Designing a nanobody against a cupin domain-containing protein

Our target is a cupin domain-containing protein from Dehalococcoidia, possibly just one domain of it: MTTLDKLENIKHGPNIVELKPWKSIHDTITAPMITALGAKDIPESNLAIGFAYITKPETLGIETHQHPFDQWVFLIGGDGNNFLDFDADIEMYLDGETKKVNYPCYFFIPKGVAHCPLVIKRVGKPLIFIDARITEEASVRPS

Our starting nanobody, numbered sequentially rather than by an antibody scheme, is: EVQLVESGGGLVQAGGSLRLSCVASGIDIKTDELAWYRQPPGNERDWVATIYGKDTAYADSVKGRFTVSRDNAKNTLYLQMNSLEPEDTATYYCWDDLERIWGQGTLVTVSS

Predicted starting complex, target first:
């Protein structure tokens, strides 16, 4: 990989995008990610969604901030033979309070709600991190 | 190669104004969430403002004084900073959330 990875997937016609793992040297997350890039992949697609396989403690997301859009953050078990098997300790600052969870979950973060840091404090078994948002550019339909 | 390059920082007296620019190259920022963060000397990086499409959000400490905007034709993000206070002294960074990349920073010093 080059000094600064370019995040770019491979388009196979109008309906199929091959996801490439990539890792930004500018990010605090150490696991490689696979990312659907919304309209950058396919103009009509309005979903941007990132995936990471987390095997060790990580800080995901950065300083407390807000978005002008809704965001969904999932943490689920990474064992394909037993997806209910979840063994991690999670803390998320959300709307004035640090939420502590140790079960498979998602956080719905409404527009304008302060959130982060998201800290995976302990990873007893690997888990899957998913970060999803609706992209404005792909909203060629009336919003 | 993908880069974000901030400029427009400098020394300014309290009550003054500055406009910061962040020029992107190697990517088209049109569809991206873009943000400004700042790192005061000796402190952690703090979120300042975010723009996504036409929607914006601001940290409470800068609301009413700072305005984030962008010019898609110039592939540039801006931060207009008015009514500057000494507490605004920091290195200011731009961030592209989709591409997950920081700029290199521009220093703003606000003297009392």
């Amino acid at each position: 990989m080059t000094t600064l990875d370019k995040l770019e997937n491979i388009k196979h016609g109008p309906n199929i995008v091959e996801l490439k793992p990539w890792k930004s040297i500018h990010d605090t997350i150490t696991a490689p990610m696979i990312t659907a890039l919304g309209a950058k992949d396919i103009p009509e697609s309005n979903l941007a969604i990132g995936f990471a396989y987390i095997t060790k403690p990580e800080t995901l997301g950065i300083e407390t901030h807000q978005h002008p859009f809704d965001q969904w953050v999932f943490l689920i078990g990474g064992d394909g033979n037993n997806f209910l098997d979840f063994d991690a300790d999670i803390e998320m600052y959300l709307d004035g309070e640090t939420k502590k969870v140790n079960y498979p979950c998602y956080f719905f973060i409404p527009k304008g709600v302060a959130h982060c840091p998201l800290v995976i404090k302990r990873v007893g078994k690997p888990l899957i991190f998913i970060d999803a948002r609706i992209t404005e550019e792909a909203s060629v339909r009336p919003s | 190669e993908v880069q974000l390059v901030e400029s427009g920082g400098g020394l300014v007296q309290a009550g003054g104004s500055l406009r910061l620019s962040c020029v992107a190259s190697g990517i088209d920022i049109k569809t991206d969430e873009l943000a400004w963060y700042r790192q005061p000397p000796g402190n952690e990086r703090d979120w300042v403002a975010t723009i996504y499409g036409k929607d914006t959000a601001y940290a409470d400490s800068v609301k009413g004084r700072f305005t984030v905007s962008r010019d898609n034709a110039k592939n540039t993000l801006y931060l207009q900073m008015n009514s500057l206070e000494p507490e605004d002294t920091a290195t200011y960074y731009c961030w592209d959330d989709l591409e997950r990349i920081w700029g290199q920073g521009t220093l703003v010093t606000v003297s009392s």

Nothing here has been measured; every structure and every effect on binding is a prediction.

We begin with T31L/D32S/T50I. In the binder's CDR1, T31 touches the target's E137 and D32 forms a salt bridge with the target's K40, while T50 in CDR2 rests against the target's P68. Carrying these mutations, the binder is predicted to bind worse than its parent, the starting design. It has no reliable placement on the target, so we cannot read off new contacts. Losing the charge opposite K40 is a plausible cause, but the mutations come together and we cannot blame any one. We keep the parent.

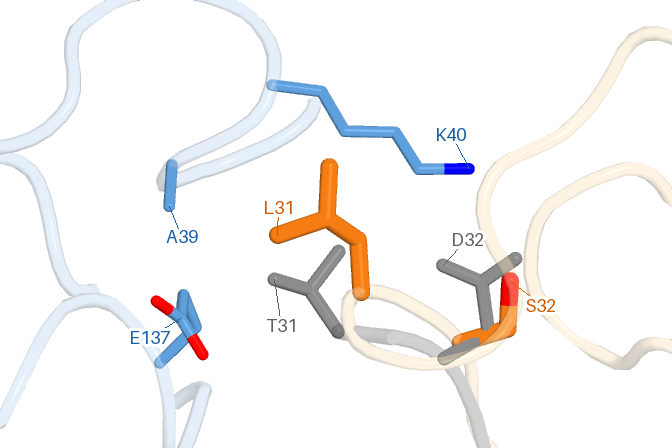
T31L and D32S, laid onto the parent's pose near the target's A39, K40 and E137, with old side chains in gray, new ones in orange and target residues in blue. Dashes in these pictures mark polar contacts in a single prediction; the discussion ignores those that don't recur across predictions.

Next is D55L, in CDR2. The aspartate lies against the target's P68, close to the like charge of the target's E136. D55L is likely an improvement in predicted binding. The leucine keeps the P68 contact, and we can infer some benefit here from removing the repulsion and offering the proline ring a nonpolar neighbor. Elsewhere, binder R45 gains a salt bridge with target E63, binder V2 and W95 reach target L4 and I62 respectively, and binder T31 leaves E137. This mutant becomes the parent.

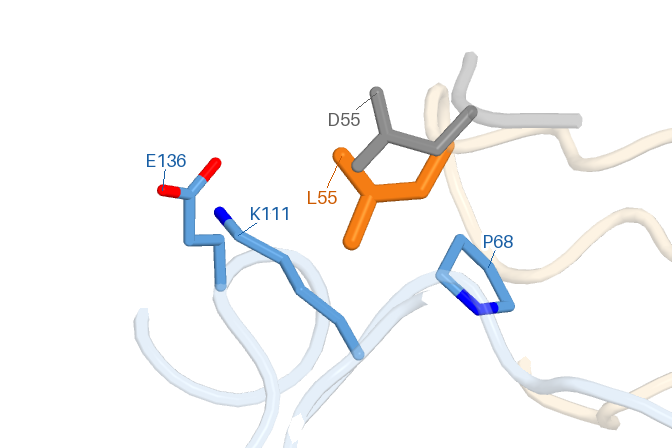
D55L beside the target's P68, K111 and E136.

Now take D32Y, which changes only the CDR1 aspartate paired with the target's K40. It seems that D32Y, placed in the parent, is very unfavorable to predicted binding. No dependable complex emerges. Tyrosine is bulky and neutral, so the likely explanation is the lost salt bridge, perhaps with crowding as well.

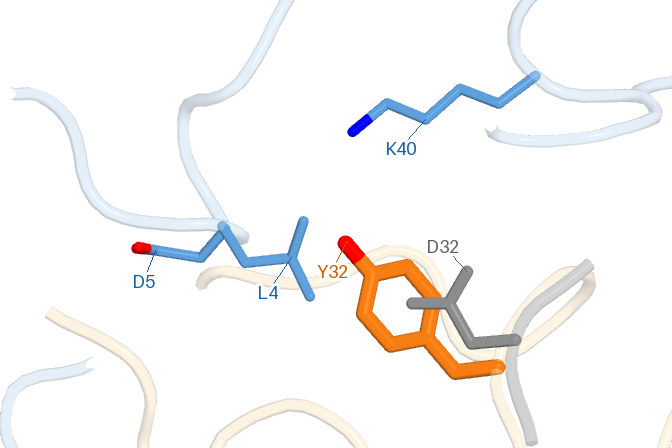
D32Y with the target's L4, D5 and K40.

The next mutant is G26K/D32P/I101E. In CDR1, G26 only grazes the target's K6, and D32 has its salt bridge to K40. In CDR3, I101 contacts the target's L4 and H26. What this mutant does to predicted binding is reduce it sharply, and its position on the target is uncertain. Each change is suspect: a lysine comes near a lysine, a proline removes a charge and constrains the loop, and an acid replaces a nonpolar contact. We cannot separate them, and none is kept.

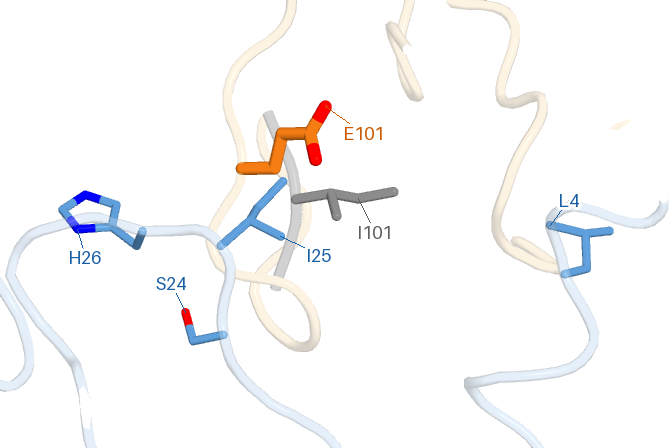
I101E with the target's L4, S24, I25 and H26.

We turn to L55S, where the parent's CDR2 leucine leans on the target's P68. Consider its modelled effect, which is to worsen binding. We get no trustworthy structure to inspect. Serine avoids the repulsion with E136 just as leucine does, so removing that charge is apparently not enough. A side chain this small may cover the proline poorly. Leucine stays.

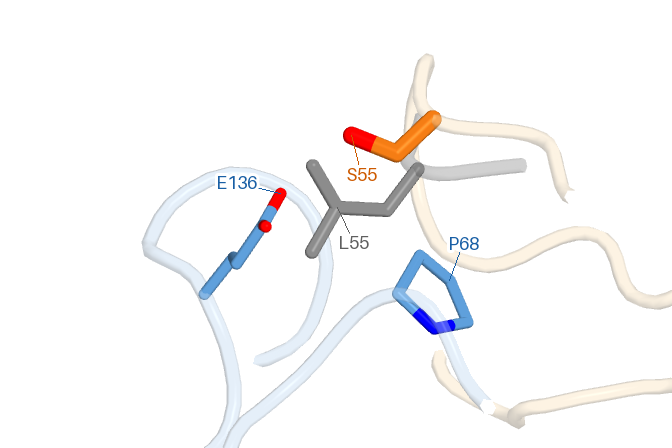
L55S near the target's P68 and E136.

Now for L98W in CDR3, where the leucine contacts the target's L37 and K40. Carrying L98W, the binder is expected to bind better than the parent. The tryptophan lies against the target's L37, A48 and R133 and makes a hydrogen bond to the L37 backbone. Its broad ring probably fills space that leucine leaves open. Around it, binder T31 and D32 settle against K40, although binder R100 comes near the like charge of R133, and binder E1, V2 and Y37 lose contacts. We carry W98 forward alongside L55.

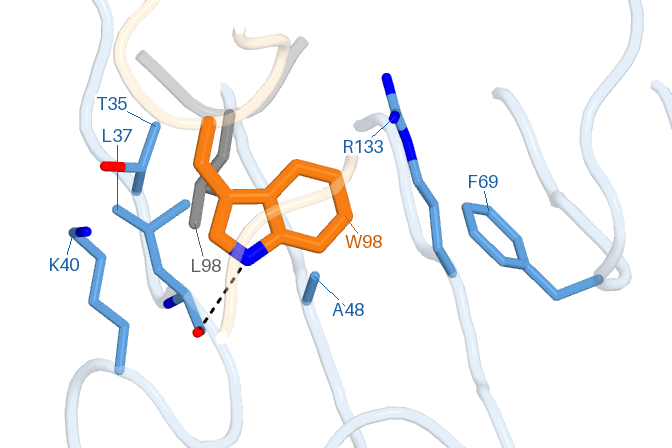
L98W among the target's T35, L37, K40, A48, F69 and R133.

Further along CDR3 we have R100G. This arginine rests on the target's W22, forms a salt bridge with D27 and has a backbone hydrogen bond with S24, while sitting near the positive R133. R100G is likely a major setback for predicted binding. Glycine merely brushes the target's I25. The neighbors suffer too: binder I101 loses its contact with target H26, and binder W102 loses its backbone hydrogen bond to that residue. The arginine appears to anchor this stretch of the loop, which would outweigh any repulsion from R133.

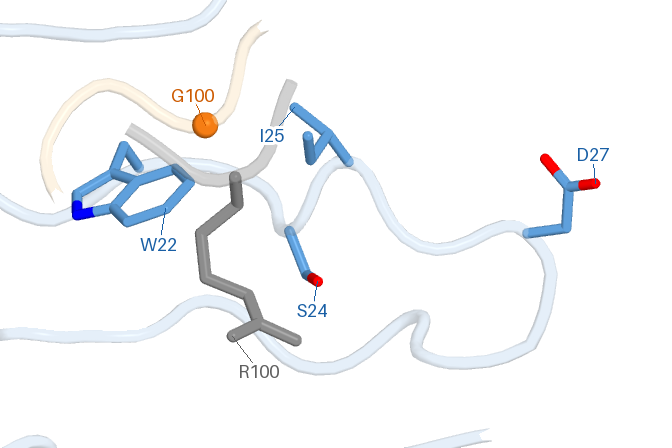
R100G with the target's W22, S24, I25 and D27.

Back in CDR1, we come to D28G. The aspartate is linked to the target's K40 through a backbone hydrogen bond. It seems that D28G is strongly unfavorable to binding in the prediction, and the complex is left unresolved. That contact alone does not explain the result, since glycine retains the backbone. Perhaps the aspartate side chain helps hold CDR1 in shape.

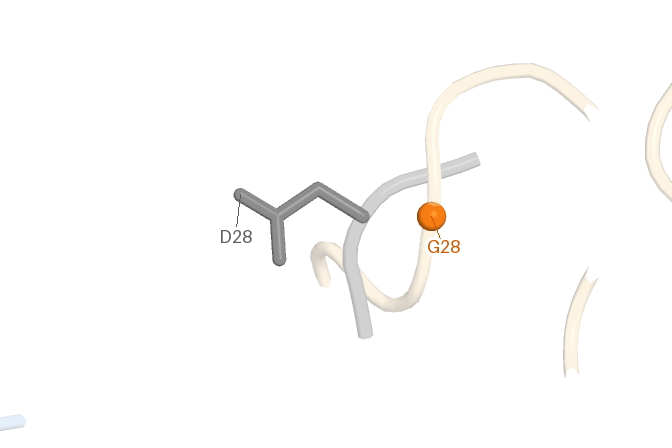
D28G laid onto the parent's pose, with no target residue close enough to be drawn.

Next comes Y52K in CDR2. In the current parent, the tyrosine lies against the target's F69, T135 and A138 and makes a hydrogen bond to T135. What Y52K does to computed binding is reduce it greatly. The mutant cannot be placed with confidence. A flexible, charged lysine is probably a poor substitute for a flat ring on this partly nonpolar surface, even with the target's glutamates nearby.

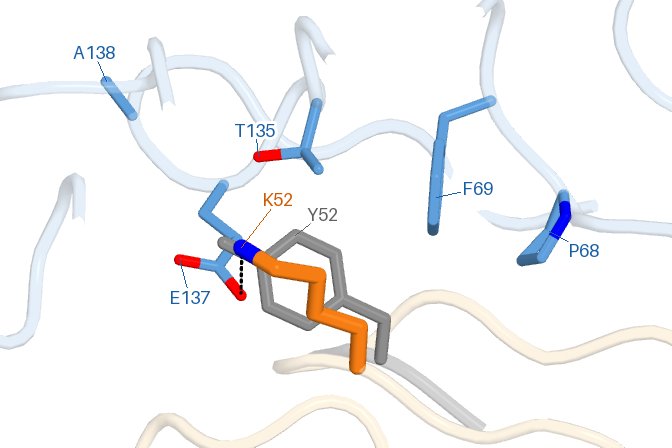
Y52K with the target's P68, F69, T135, E137 and A138.

With D28I we revisit the CDR1 aspartate and its backbone hydrogen bond to the target's K40. Consider the prediction for this mutant: much weaker binding, with no settled arrangement of the two proteins. Both flexible glycine and branched isoleucine fare badly, which suggests that something about aspartate itself matters, perhaps its charge or its ability to brace a turn. The contacts do not tell us which.

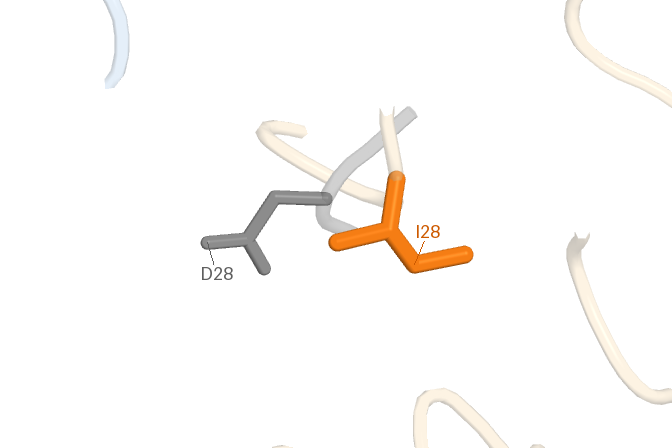
D28I laid onto the parent's pose, where no target residue is near enough to be drawn.

Then we have L55F. The CDR2 leucine now touches the target's P68 and E137. Carrying L55F, the binder is predicted to bind far worse than the parent, and we have no credible view of its contacts. Nonpolar character alone is evidently insufficient. With serine also worse, we might infer that the site suits a medium-sized side chain and has too little room for a ring.

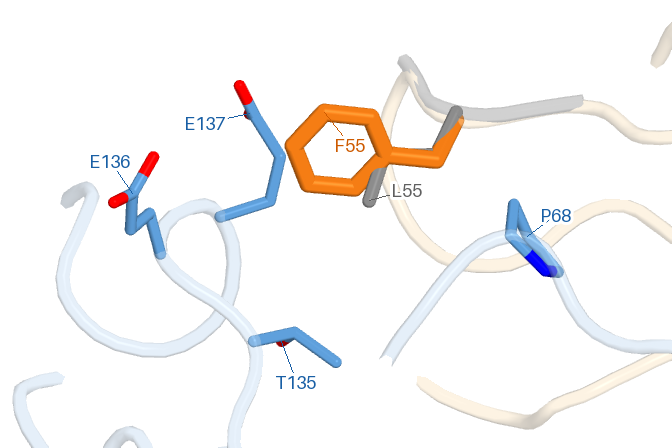
L55F beside the target's P68, T135, E136 and E137.

Our next mutation is D97Y, at a CDR3 aspartate that forms a salt bridge with the target's R133. D97Y is likely a severe setback for modelled binding. No well-defined complex results. The mutation takes away a countercharge for R133 and adds considerable bulk, and either could be responsible. The parent still carries only D55L/L98W.

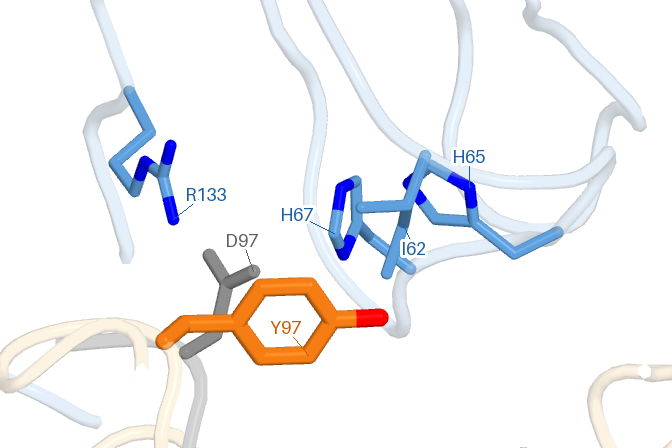
D97Y with the target's I62, H65, H67 and R133.

Now look at A57V in CDR2, where the alanine touches the target's P68. It seems that A57V, placed in the parent, is highly favorable to predicted binding. Valine reaches the target's Q66 and H67 as well as P68. Meanwhile binder T50 gains a hydrogen bond to the Q66 backbone, binder E33 gains contact with H67, and binder W102 reaches target I62. The slightly larger side chain probably fills a gap and seats the binder more snugly along this target loop. V57 joins the parent.

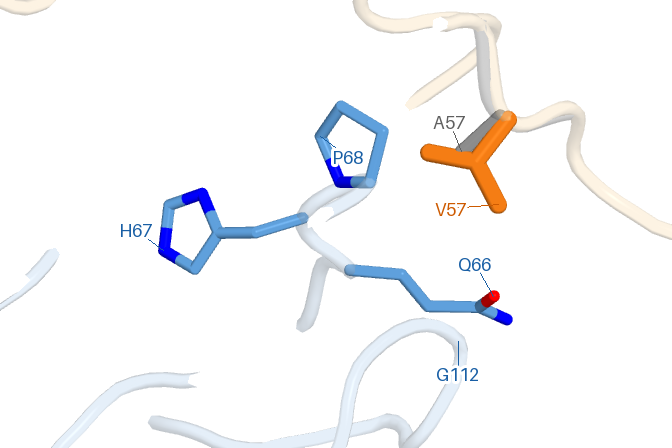
A57V with the target's Q66, H67, P68 and G112.

We return to CDR3 for R100S. The arginine still engages the target's W22, S24 and D27, with R133 close by. What R100S does to expected binding is cut it substantially. Serine keeps a contact with W22, but the D27 salt bridge and the S24 hydrogen bond disappear, as does the backbone hydrogen bond from binder W102 to target H26. As with glycine, the side chain presumably lacks the reach and charge to hold the loop in place.

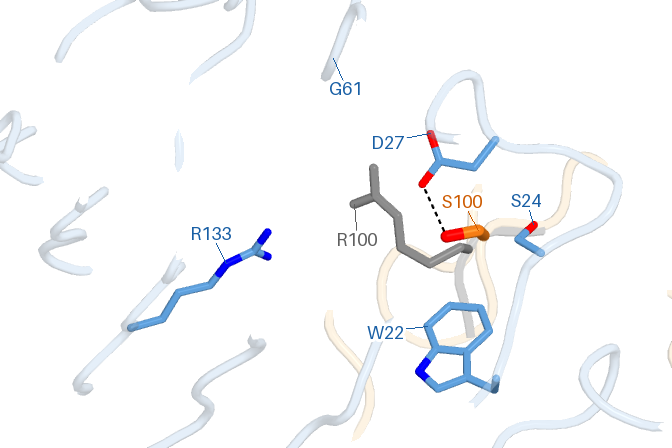
R100S with the target's W22, S24, D27, G61 and R133.

The next mutant, Y52F/L55D/Y58H, lies entirely in CDR2. In this parent, Y52 contacts the target's F69 and T135 with no hydrogen bond, L55 touches P68, and Y58 has no consistent contact with the target. Consider the three together, which tend to improve predicted binding. F52 keeps F69 and T135 and adds E137. D55 touches P68 and again sits near the negative E136, while H58 makes no lasting contact. Binder W98 now reaches F69, although the hydrogen bond from T50 to Q66 and the contact of W102 with I62 are lost.

We cannot credit any single mutation. The ring at 52 appears to manage without its hydroxyl. Aspartate at 55 is close to leucine in size, which fits our earlier inference, but it may be a cost that the other changes outweigh. This mutant becomes the parent.

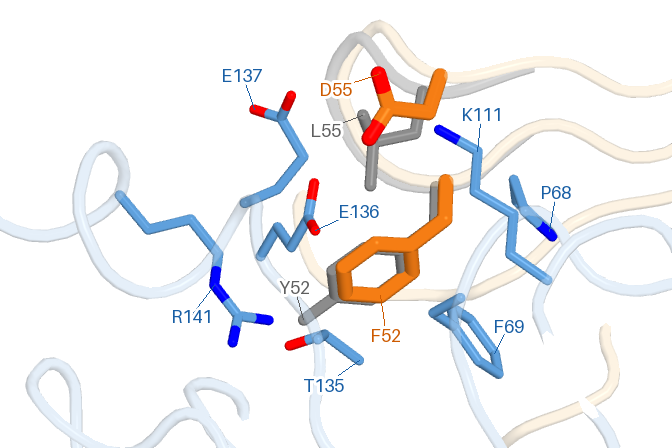
Y52F and L55D with the target's P68, F69, T135, E136 and E137.

Now take R100F, replacing the CDR3 arginine that contacts the target's W22, hydrogen-bonds through the backbone with S24 and pairs with D27. Carrying R100F, the binder is predicted to bind much worse than the parent. Phenylalanine does touch the target's W22, S24 and M33, but the salt bridge and hydrogen bond are gone, and binder I101 and W102 both lose hold of target H26. So bulk does not seem to replace arginine. All three substitutions here forfeit the pairing with D27 and disturb the contacts with H26.

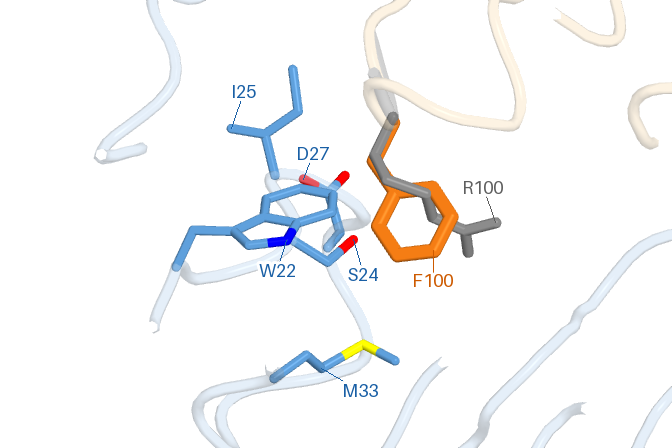
R100F with the target's W22, S24, I25, D27 and M33.

Our best design is therefore the last parent, which carries Y52F/A57V/Y58H/L98W relative to the start, with position 55 back at aspartate. It is predicted to bind far better than the starting nanobody, and its modelled interface is confident.

Its sequence is: EVQLVESGGGLVQAGGSLRLSCVASGIDIKTDELAWYRQPPGNERDWVATIFGKDTVHADSVKGRFTVSRDNAKNTLYLQMNSLEPEDTATYYCWDDWERIWGQGTLVTVSS

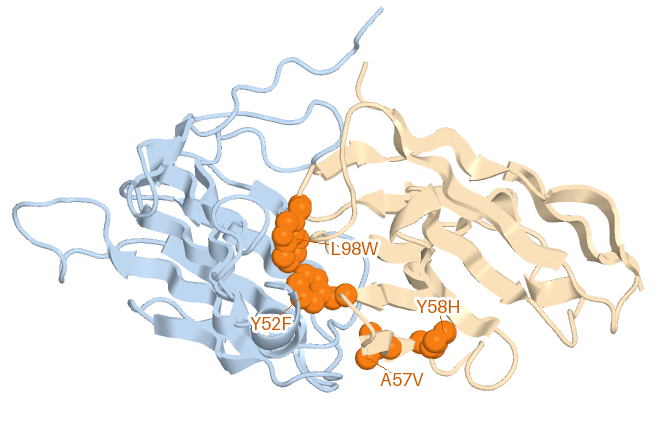
The final complex, with the target in pale blue, the binder in pale orange and the side chains that differ from the start as orange spheres.

So what does this target want? The predictions favor keeping a set of charge pairs: binder D32 with target K40, binder D97 with target R133, and binder R100 with target D27, the last apparently also steadying CDR3 against H26. They favor aspartate at binder position 28, for reasons the contacts leave open. Binder E33 and E99 add salt bridges to R133 and to K6 and K40 respectively, although no mutant tests them.

Around those charges, the predictions favor a close fit: tryptophan at binder position 98 against the target's L37, A48, F69 and R133, valine at 57 along Q66 to P68, and an aromatic ring at 52 against F69 and T135. Position 55 appears to suit a medium-sized side chain beside P68, with leucine preferred in the one direct comparison and aspartate tolerated in the final combination. They disfavor serine or phenylalanine at 55, lysine at 52 and, above all, trading the charged residues at 28, 32, 97 or 100 for neutral ones.